# Fitting an antibody Fv to a helix-turn-helix protein

The site on this helix-turn-helix domain-containing protein from Sphingomonas posed a problem of mixed chemistry. Lysine and arginine side chains lay near acidic ones, with hydrophobic patches spread over helices and loops. An antibody Fv had to meet all of these while making up for the water it displaced from charged groups. Every structure and outcome described here was computed, and none was measured.

Target sequence: MPDPITPEEFDALYIARVKALRQLRGMTAGQMSTLLGVPAERYRKYESRTPMPHALMEQFALITGVSVEFLLTGRRVAGKGPYPDVPGPHMIEQWRADRLANGGKSARKHD

Starting Fv: VH: EVQLVESGGGLVKPGGSLKLSCAASGFTFSDYWMSWVRQSPEKRLEWVATISQSGGYTYYPDSVKGRFTISRDNAKNTLYLQMSSLRSDDTAIYYCTRKAIISTPLDYWGQGTILTVSS VL: DIVVTQSPKFMSTSAGDRVSITCKARQDIGDDLNWYQQKPGQSPKLLIYRASNRHTGVPDRFTGSGSGTDFTLTISSVQSEDVADYFCQQDDNFPYTFGAGTKLELK

Structure prediction before any mutation:
């Protein structure tokens, strides 16, 4: 069995999932930030390096058409689909492999 | 080692159709979004299609929307581009590309396959 | 569509020189700007992603900078193997768009 997802890895996947969900809906970052009621500059950090705070999760999930649980975890539960094709824990082995090939330094900074 | 190998290019008359293939190896193909990017004889790069991991989401620019269809077969590790109603300005090298993580850059490119559309 | 405008179109320089290529987005794209290098006869290769991050194996002389609308690729000391076309590309939203390219040559 693979090692458990670390808190840092959880946050990295969550940050990537926030960006992917916005893009999948065809929305600009400016449109999303307006709907969430936050400055666009702050919202862009939620897509790059800062986990979007829990207080915004209900509205974000509503806008993007997913459950809060899926937004937070990315977990695909049998019989509960369909799920959008966005980053989630199922990609963790490929993510770890790419990180080791890059010397463990590259993409973690934007997470 | 990540490898992307395109095939299926050729010479086609205007109005014709052609299907490109891209064989992928060295990574878990079904975990990645995949894209096609073309390069004109003037060396201009244009994104032409992107497909999600399962194939459930596809995206196209207006220049090819309605004429091109991106698809994938995850059991065969193969990406496809069905092109129809071809025009002379579709003449280009077509590259198969991988997105490392959703909303990230095109981190690996194939060698390309050439499409020529000429009367 | 998010147009990105690249300049200069051509650059002729000497080995060891410092050069800069600019890319301007028509609207704020945060740091969602990538740079690609295409050497003669080859496919494009990722150089810089997310405005400033070097892809694996890219030499330290390549530096990406900028955010929002204005982005720069700098080569601090040009080498002969850097003769190539350089392209910027935004991936903030669909459609993904590329700059027109910059051809770098040595004198």
């Amino acid at each position: 069995m693979p090692d458990p997802i670390t808190p840092e890895e959880f946050d990295a996947l969550y940050i990537a999932r926030v960006k992917a969900l916005r893009q999948l809906r065809g929305m600009t970052a400016g449109q999303m930030s307006t709907l969430l009621g936050v400055p666009a500059e702050r919202y862009r950090k939620y897509e790059s390096r800062t986990p979007m705070p829990h207080a915004l999760m209900e509205q974000f999930a509503l806008i993007t058409g997913v459950s809060v649980e899926f937004l937070l975890t990315g977990r695909r539960v049998a019989g509960k689909g369909p799920y959008p094709d966005v980053p989630g824990p199922h990609m963790i082995e490929q993510w770890r492999a790419d990180r080791l090939a890059n010397g463990g330094k590259s993409a973690r900074k934007h997470d | 080692e990540v490898q992307l190998v395109e095939s299926g290019g050729g010479l086609v008359k205007p109005g014709g159709s052609l299907k490109l293939s891209c064989a992928a190896s060295g990574f878990t193909f079904s975990d990645y979004w995949m894209s096609w990017v073309r390069q004109s004889p003037e060396k201009r790069l244009e994104w032409v299609a992107t497909i999600s991991q399962s194939g459930g989401y596809t995206y196209y620019p207006d220049s090819v929307k309605g004429r091109f269809t991106i698809s994938r077969d995850n059991a065969k590790n193969t990406l496809y581009l069905q092109m129809s109603s071809l025009r002379s300005d579709d003449t280009a090298i077509y590259y198969c590309t991988r997105k490392a993580i959703i909303s990230t850059p095109l981190d690996y490119w194939g060698q390309g396959t050439i499409l020529t559309v000429s009367s | 569509d998010i147009v990105v405008t690249q300049s200069p179109k051509f650059m002729s320089t000497s080995a060891g020189d410092r050069v800069s290529i600019t890319c301007k987005a028509r609207q704020d794209i945060g740091d969602d700007l990538n740079w690609y290098q295409q050497k003669p006869g080859q496919s494009p290769k990722l150089l810089i992603y997310r405005a400033s991050n070097r892809h694996t194996g890219v030499p330290d002389r390549f530096t990406g900078s900028g955010s929002g609308t204005d982005f720069t690729l700098t080569i601090s000391s040009v080498q002969s193997e850097d003769v190539a076309d350089y392209f910027c590309q935004q991936d903030d939203n669909f459609p993904y768009t590329f700059g027109a390219g910059t051809k770098l040559e040595l004198k």

Numbering runs sequentially along each chain, and antibody residues are marked VH or VL. At the start, VH reached the target's loop around D85 and its helix bearing Q94, W95 and D98, while VL faced target K19, R22, Q23 and R44. Each round made its substitutions in the best design so far and was compared with it.

## Round 1: VH G55D/I102R and VL D31V

VH I102, in CDR-H3, rested against target A20, while VH G55 grazed target D85 and VL D31 grazed target S48. The variant was predicted to bind more weakly and was set aside.

VH R102 lay along target W95, D98 and R99 and hydrogen-bonded to the W95 backbone, while the other new residues made no lasting contact. Repulsion from target R99 may have contributed, but the substitutions were not separated.

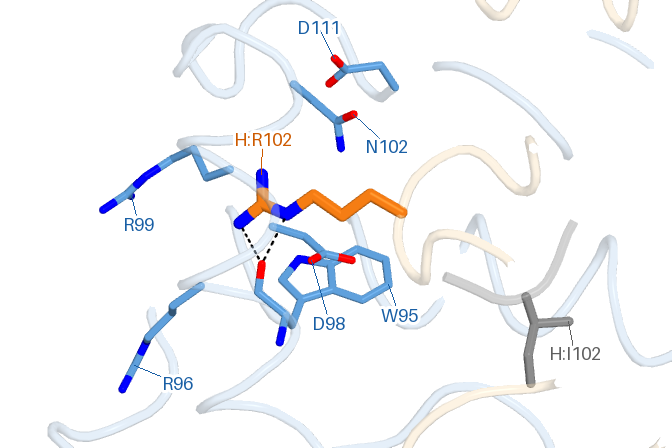
VH I102R near target W95, D98 and R99, with the old binder laid onto the new pose, the old side chain gray, the new one orange and target residues blue. Each close-up shows one of several predicted models, with close polar atoms joined by dashes; a bond that most other predictions lack is treated as absent in the text.

## Round 2: VH W33Y

VH W33, in CDR-H1, hydrogen-bonded to the backbone of target D85. With tyrosine there, the Fv was predicted to bind more weakly, so tryptophan stayed.

VH Y33 made the same kind of bond, leaving the decline unexplained by the contacts. The larger indole may have filled the space better.

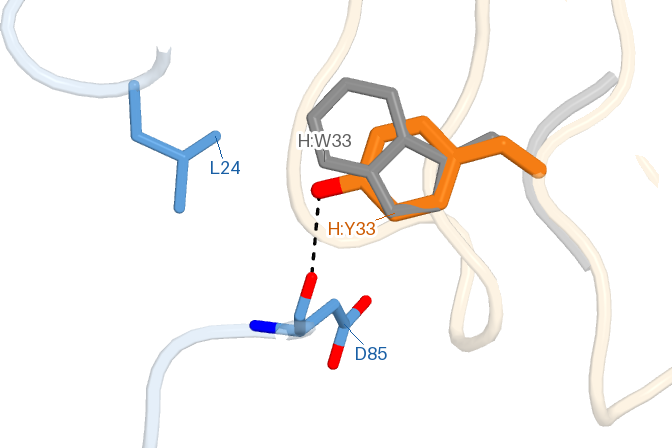
VH W33Y beside target L24 and D85.

## Round 3: VL G30Y

VL G30, in CDR-L1, only brushed target R44. The model predicted weaker binding for the substitution, and glycine was retained.

VL Y30 leaned on target R44 and hydrogen-bonded to target R49. Elsewhere, VH Y59 and VL N93 lost hydrogen bonds to the target backbone, and VH I101 left target W95. Making room for the ring may have disturbed the wider fit.

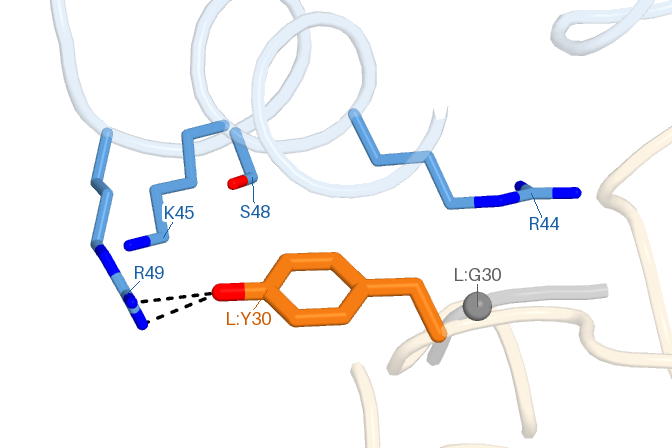
VL G30Y with target R44, S48 and R49.

## Round 4: VH I101G

VH I101, in CDR-H3, sat against target W95. The glycine variant was predicted to bind more weakly and was dropped.

VH G101 had no persistent contact, and VH W33 lost its bond to the backbone of target D85. Removing the side chain probably cost hydrophobic burial and may have loosened the loop.

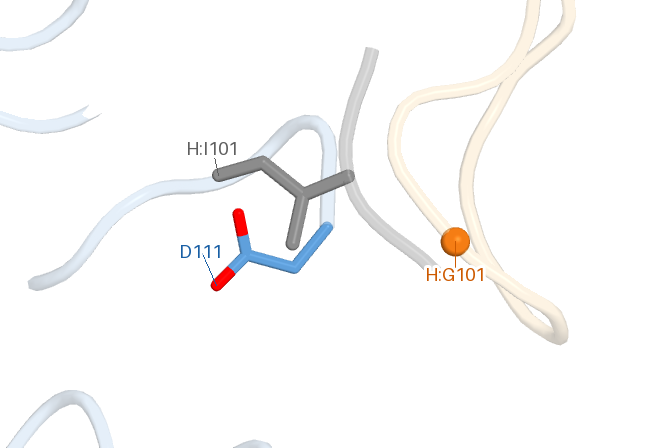
VH I101G and target D111, with the old binder laid onto the new pose.

## Round 5: VL G30E

Glutamate took the place of VL G30, which lay at the edge of target R44. Binding was predicted to be weaker, and glycine again stayed.

The complex could not be modelled reliably, so no new contacts could be assigned. Since both an aromatic and an acid had fared worse here, the loop may have needed glycine's small size or backbone freedom.

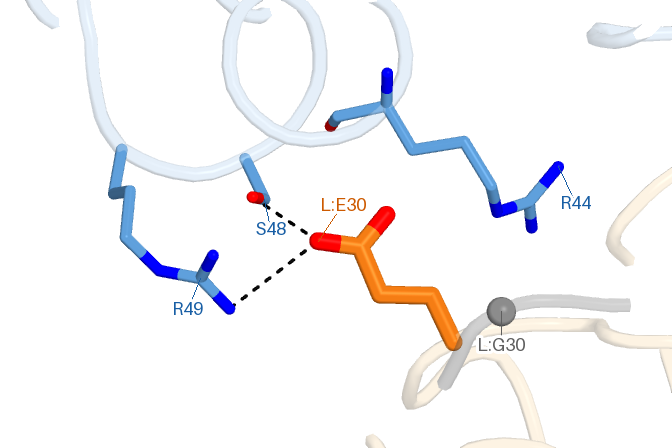
VL G30E near target R44, S48 and R49.

## Round 6: VL D92P

VL D92, in CDR-L3, formed salt bridges with target R22 and R44 and backbone hydrogen bonds with target R22 and Q23, although it also lay near the acidic target E47. The proline variant was predicted to bind far more weakly and was discarded.

No dependable binding arrangement emerged. Proline removed the carboxylate that paired with the arginines and also restricted the backbone, and either effect could have undone this group of contacts.

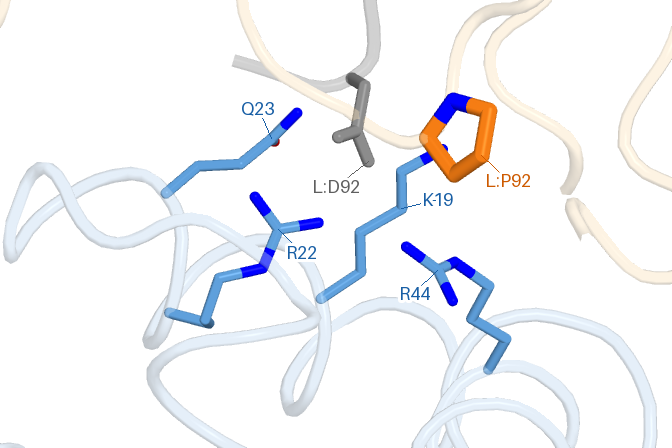
VL D92P with target K19, R22, Q23 and R44.

## Round 7: VH S52K

VH S52, in CDR-H2, nestled against target D85 and hydrogen-bonded to it. Lysine gave an Fv predicted to bind more weakly, so serine was kept.

VH K52 touched target L24 and D85 but formed no salt bridge, and the serine's hydrogen bond was gone. Neighboring VH W33, Q53 and Y57 all lost contacts. The long side chain probably crowded a space suited to a short hydroxyl, despite its complementary charge.

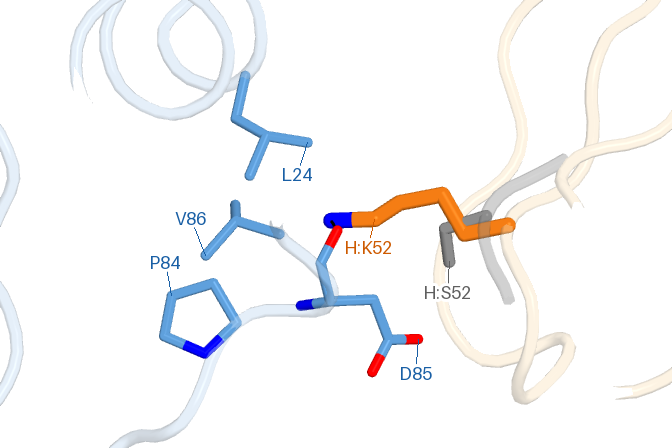
VH S52K among target L24, P84, D85 and V86.

## Round 8: VH G55N/I102W and VL D92Y

VH G55 skimmed target D85, VH I102 met target A20, and VL D92 paired with target R22 and R44. This combination was predicted to bind far more weakly and went no further.

Its placement on the target was too uncertain to interpret. Loss of the VL D92 charge was a plausible cause, given round 6, but the VH substitutions could also have contributed.

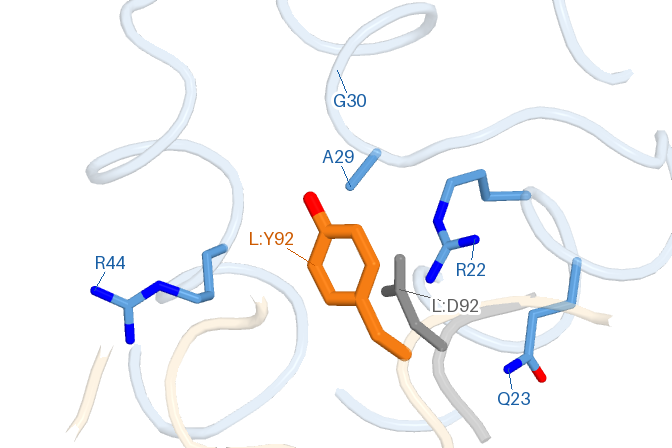
VL D92Y with target R22, Q23 and R44.

## Round 9: VH I101V

Valine shortened VH I101, the residue resting on target W95, by one carbon. The variant was predicted to bind about as tightly as before, and isoleucine remained.

VH V101 settled against target P87 and M91 instead. Together with round 4, this suggested that the position needed a branched hydrophobic side chain more than a particular partner.

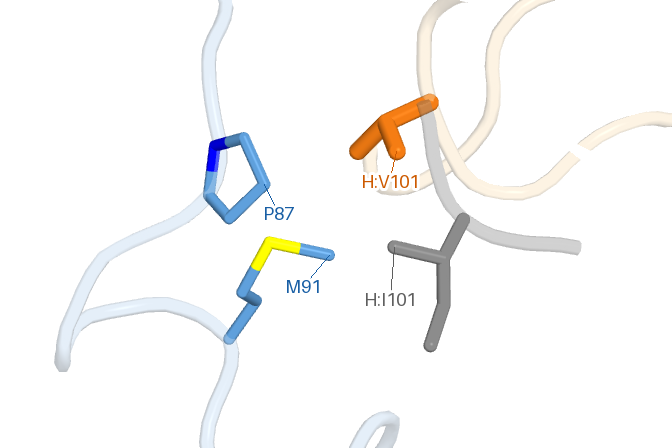
VH I101V beside target P87 and M91, with the old binder laid onto the new pose.

## Round 10: VL D91N

VL D91, in CDR-L3, hydrogen-bonded through its backbone to target Q23. Predicted binding was essentially unchanged, and the substitution was not adopted.

VL N91 kept that bond and added a backbone bond to target K19. New contacts elsewhere, including a bond from VL Y96 to target Q23, brought no net gain. The charge seemed dispensable here, probably because the contact ran through the main chain.

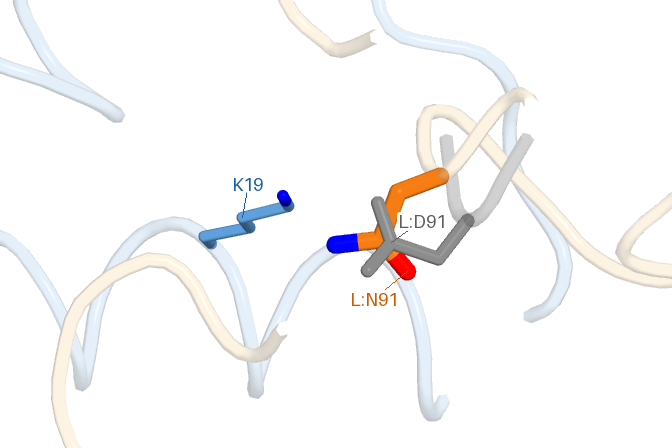
VL D91N next to target K19.

## Round 11: VL G30R/D31Q/D92Y

VL G30 and D31 lightly touched target R44 and S48, respectively, and VL D92 bridged target R22 and R44. The model predicted much weaker binding, and the starting Fv remained the best design so far.

The variant found no trustworthy position on the target. Removing two acids and adding an arginine opposite a basic patch probably spoiled the charge match, though no single substitution could be blamed.

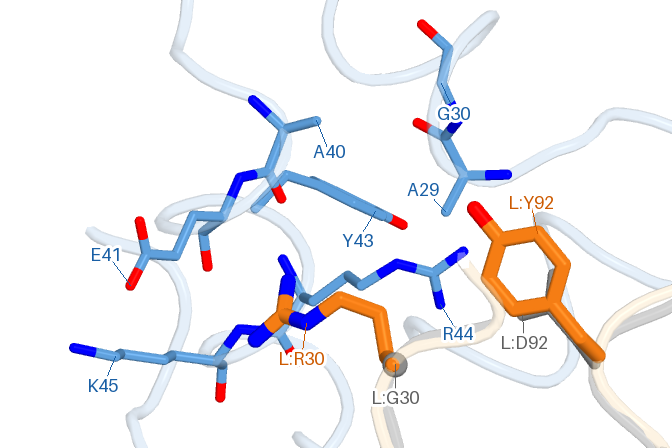
VL D92Y and G30R near target Y43, R44 and K45, with the variant laid onto the earlier design's pose.

## Round 12: VH Q53Y

VH Q53, in CDR-H2, lay against target D85. The tyrosine variant was predicted to bind more tightly and became the best design so far.

VH Y53 kept that contact and added a hydrogen bond from its own backbone to target D85. VH I101 left target W95, while VL D32 moved away from the like-charged target E47. The stiffer, broader side chain may have seated CDR-H2 better on the target loop.

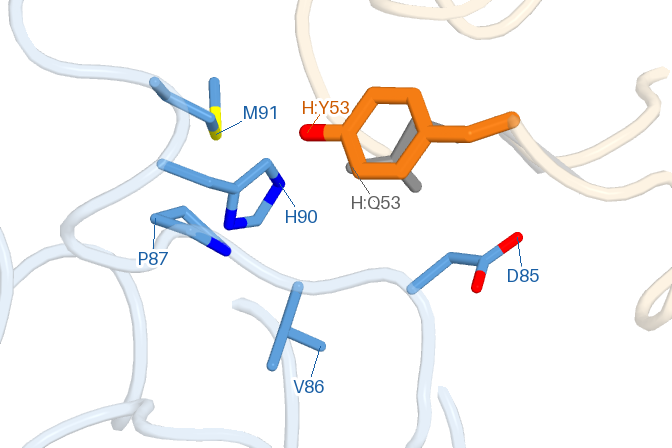
VH Q53Y with target D85, V86, P87, H90 and M91.

## Round 13: VH Y53S/R98H and VL Y49R

VH Y53 held target D85, VH R98 in CDR-H3 just reached target D98, and the framework residue VL Y49 rested on target L100. The resulting Fv was predicted to bind more weakly, so all three were retained.

The Fv shifted on the target. VH S53 scarcely reached target D85, and neither VH H98 nor VL R49 kept a stable contact. Losing the aromatic surfaces may have mattered, but their individual roles were not resolved.

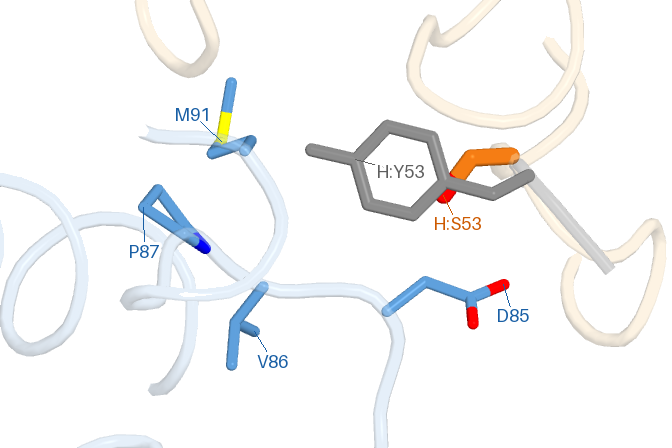
VH Y53S with target D85, V86, P87 and M91.

## Round 14: VH G56S

VH G56, in CDR-H2, made only glancing contact with target D85. Serine left predicted binding about the same and was not carried forward.

VH S56 was just as peripheral, which probably explained the tolerance. Hydrogen bonds from VH Y59 to target L24 and from VL D91 to target Q23 disappeared without evident cost.

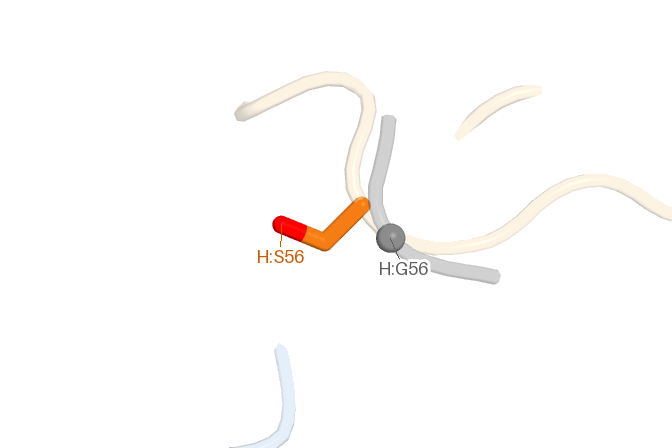
VH G56S, with no target residue close enough to be drawn.

## Round 15: VH Y59A and VL D32Y/D92N

VH Y59, in CDR-H2, hydrogen-bonded to the backbone of target L24. VL D32, in CDR-L1, formed a salt bridge with target K19, as VL D92 did with target R22 and R44. Far weaker binding was predicted, and the set was rejected.

The model could not place the Fv with confidence. Asparagine preserved the shape of VL D92 but not its charge, and tyrosine removed the acid facing target K19. Lost charge pairing was a likely explanation, although these effects were not isolated.

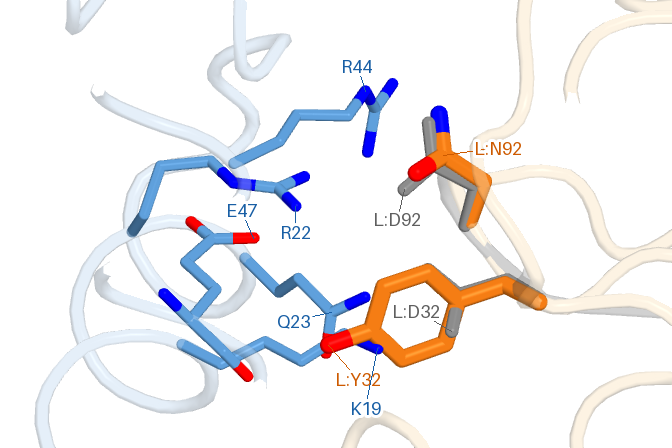
VL D92N and D32Y near target K19, R22, R44 and E47, with the variant laid onto the earlier design's pose.

## Round 16: VH Y59G

This round changed only VH Y59, the partner of the target L24 backbone. The glycine variant was predicted to bind about equally well, and tyrosine stayed.

VH G59 no longer engaged the target, and VH Y57 lost touch with target P84. The tyrosine's hydrogen bond apparently contributed little, which pointed toward the VL substitutions as the main problem in round 15.

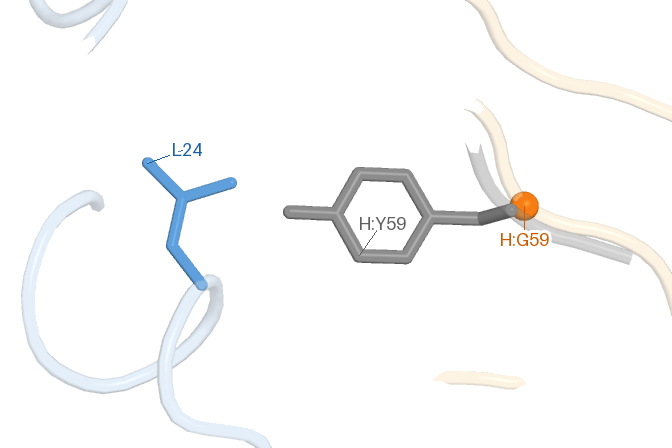
VH Y59G near target L24.

## Round 17: VH D31E/Y57F and VL H55Y

VH D31, in CDR-H1, brushed target Q94, and VH Y57, in CDR-H2, lay against target L24 and P84. VL H55, in CDR-L2, had no regular target partner. The variant was predicted to bind far more tightly and became the best design so far, with VH Y53 retained.

The Fv settled into a shifted position. VH E31 met target M91, VH F57 kept only target L24, and VL Y55 reached target N102. VH T28 gained backbone and side-chain hydrogen bonds to target Q94, and VH I102 moved from target A20 to L13. The VH Y59 bond to target L24 and the VH I101 contact with target P87 were lost. A better fit along the helix bearing target M91, Q94 and N102 may explain the gain, but credit belonged to the set as a whole.

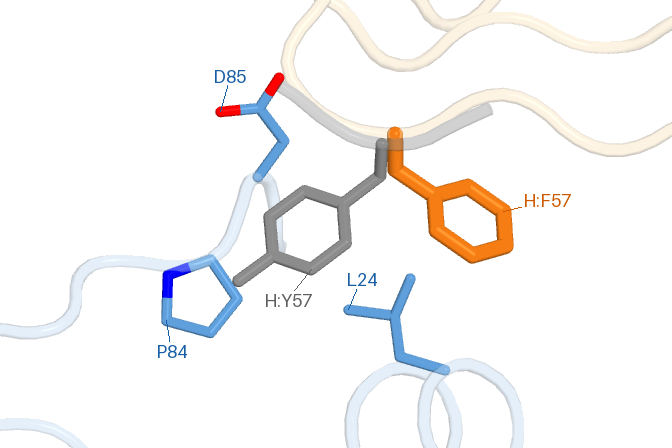
VH Y57F with target L24, P84 and D85.

## Round 18: VH T104D

VH T104, in CDR-H3, was only just in contact with target K19. With aspartate there, the Fv was predicted to bind more tightly, and the substitution was kept.

VH D104 lay against target K19 and formed a salt bridge with it. The short acid probably helped by turning a marginal contact into a charge pair.

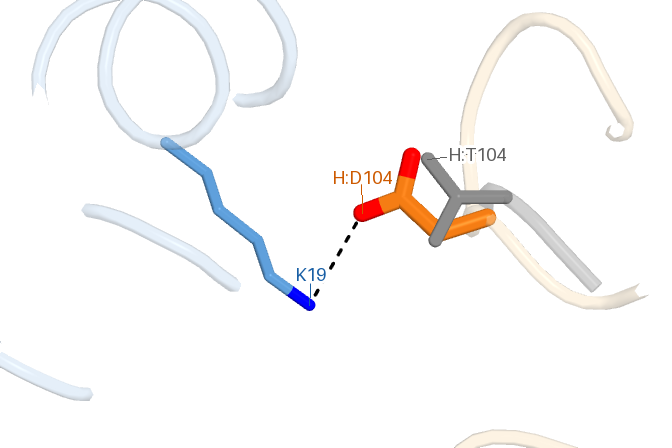
VH T104D beside target K19.

## The final design

The best design overall carried VH D31E/Q53Y/Y57F/T104D and VL H55Y. It was predicted to bind far more tightly than the starting Fv, and its interface was modelled with confidence.

Final Fv: VH: EVQLVESGGGLVKPGGSLKLSCAASGFTFSEYWMSWVRQSPEKRLEWVATISYSGGFTYYPDSVKGRFTISRDNAKNTLYLQMSSLRSDDTAIYYCTRKAIISDPLDYWGQGTILTVSS VL: DIVVTQSPKFMSTSAGDRVSITCKARQDIGDDLNWYQQKPGQSPKLLIYRASNRYTGVPDRFTGSGSGTDFTLTISSVQSEDVADYFCQQDDNFPYTFGAGTKLELK

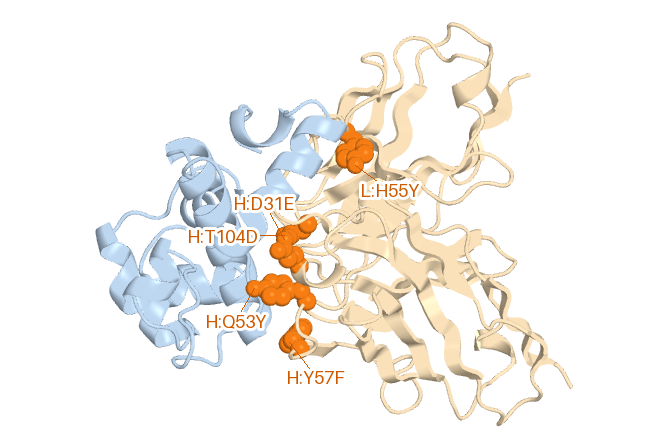
The whole final complex, with the target pale blue, the binder pale orange and side chains that differ from the start shown as orange spheres.

## What this target wants from a binder

The predictions favored acids opposite the target's basic patch. VL D92 paired with target R22 and R44, and every variant lacking it was predicted to bind far more weakly, though only proline was tried alone. In the final model, VH D104 and VL D32 and D91 surrounded target K19, while VL D28 and D32 also met target R44.

At the target D85 loop, the predictions favored tryptophan at VH 33, a small hydrogen-bonding serine at VH 52 and tyrosine at VH 53, with VH S54 adding further bonds. In the final model, VH Y53 also covered target V86 and M91 and hydrogen-bonded to target R76 and H90.

Against target M91 and W95, they favored a branched hydrophobic residue at VH 101. VH T28 and Y32 supplied hydrogen bonds to target Q94, and VH E31, VH F57 and VL Y55 were favored as a group. VH 56, VH 59 and VL 91 tolerated the single substitutions tried.

The predictions argued against removing the acid at VL 92, enlarging VL G30, stripping the side chain from VH 101 or putting lysine at VH 52. An opposite charge nearby was not enough by itself: it appeared to help only where the side chain also fitted the space.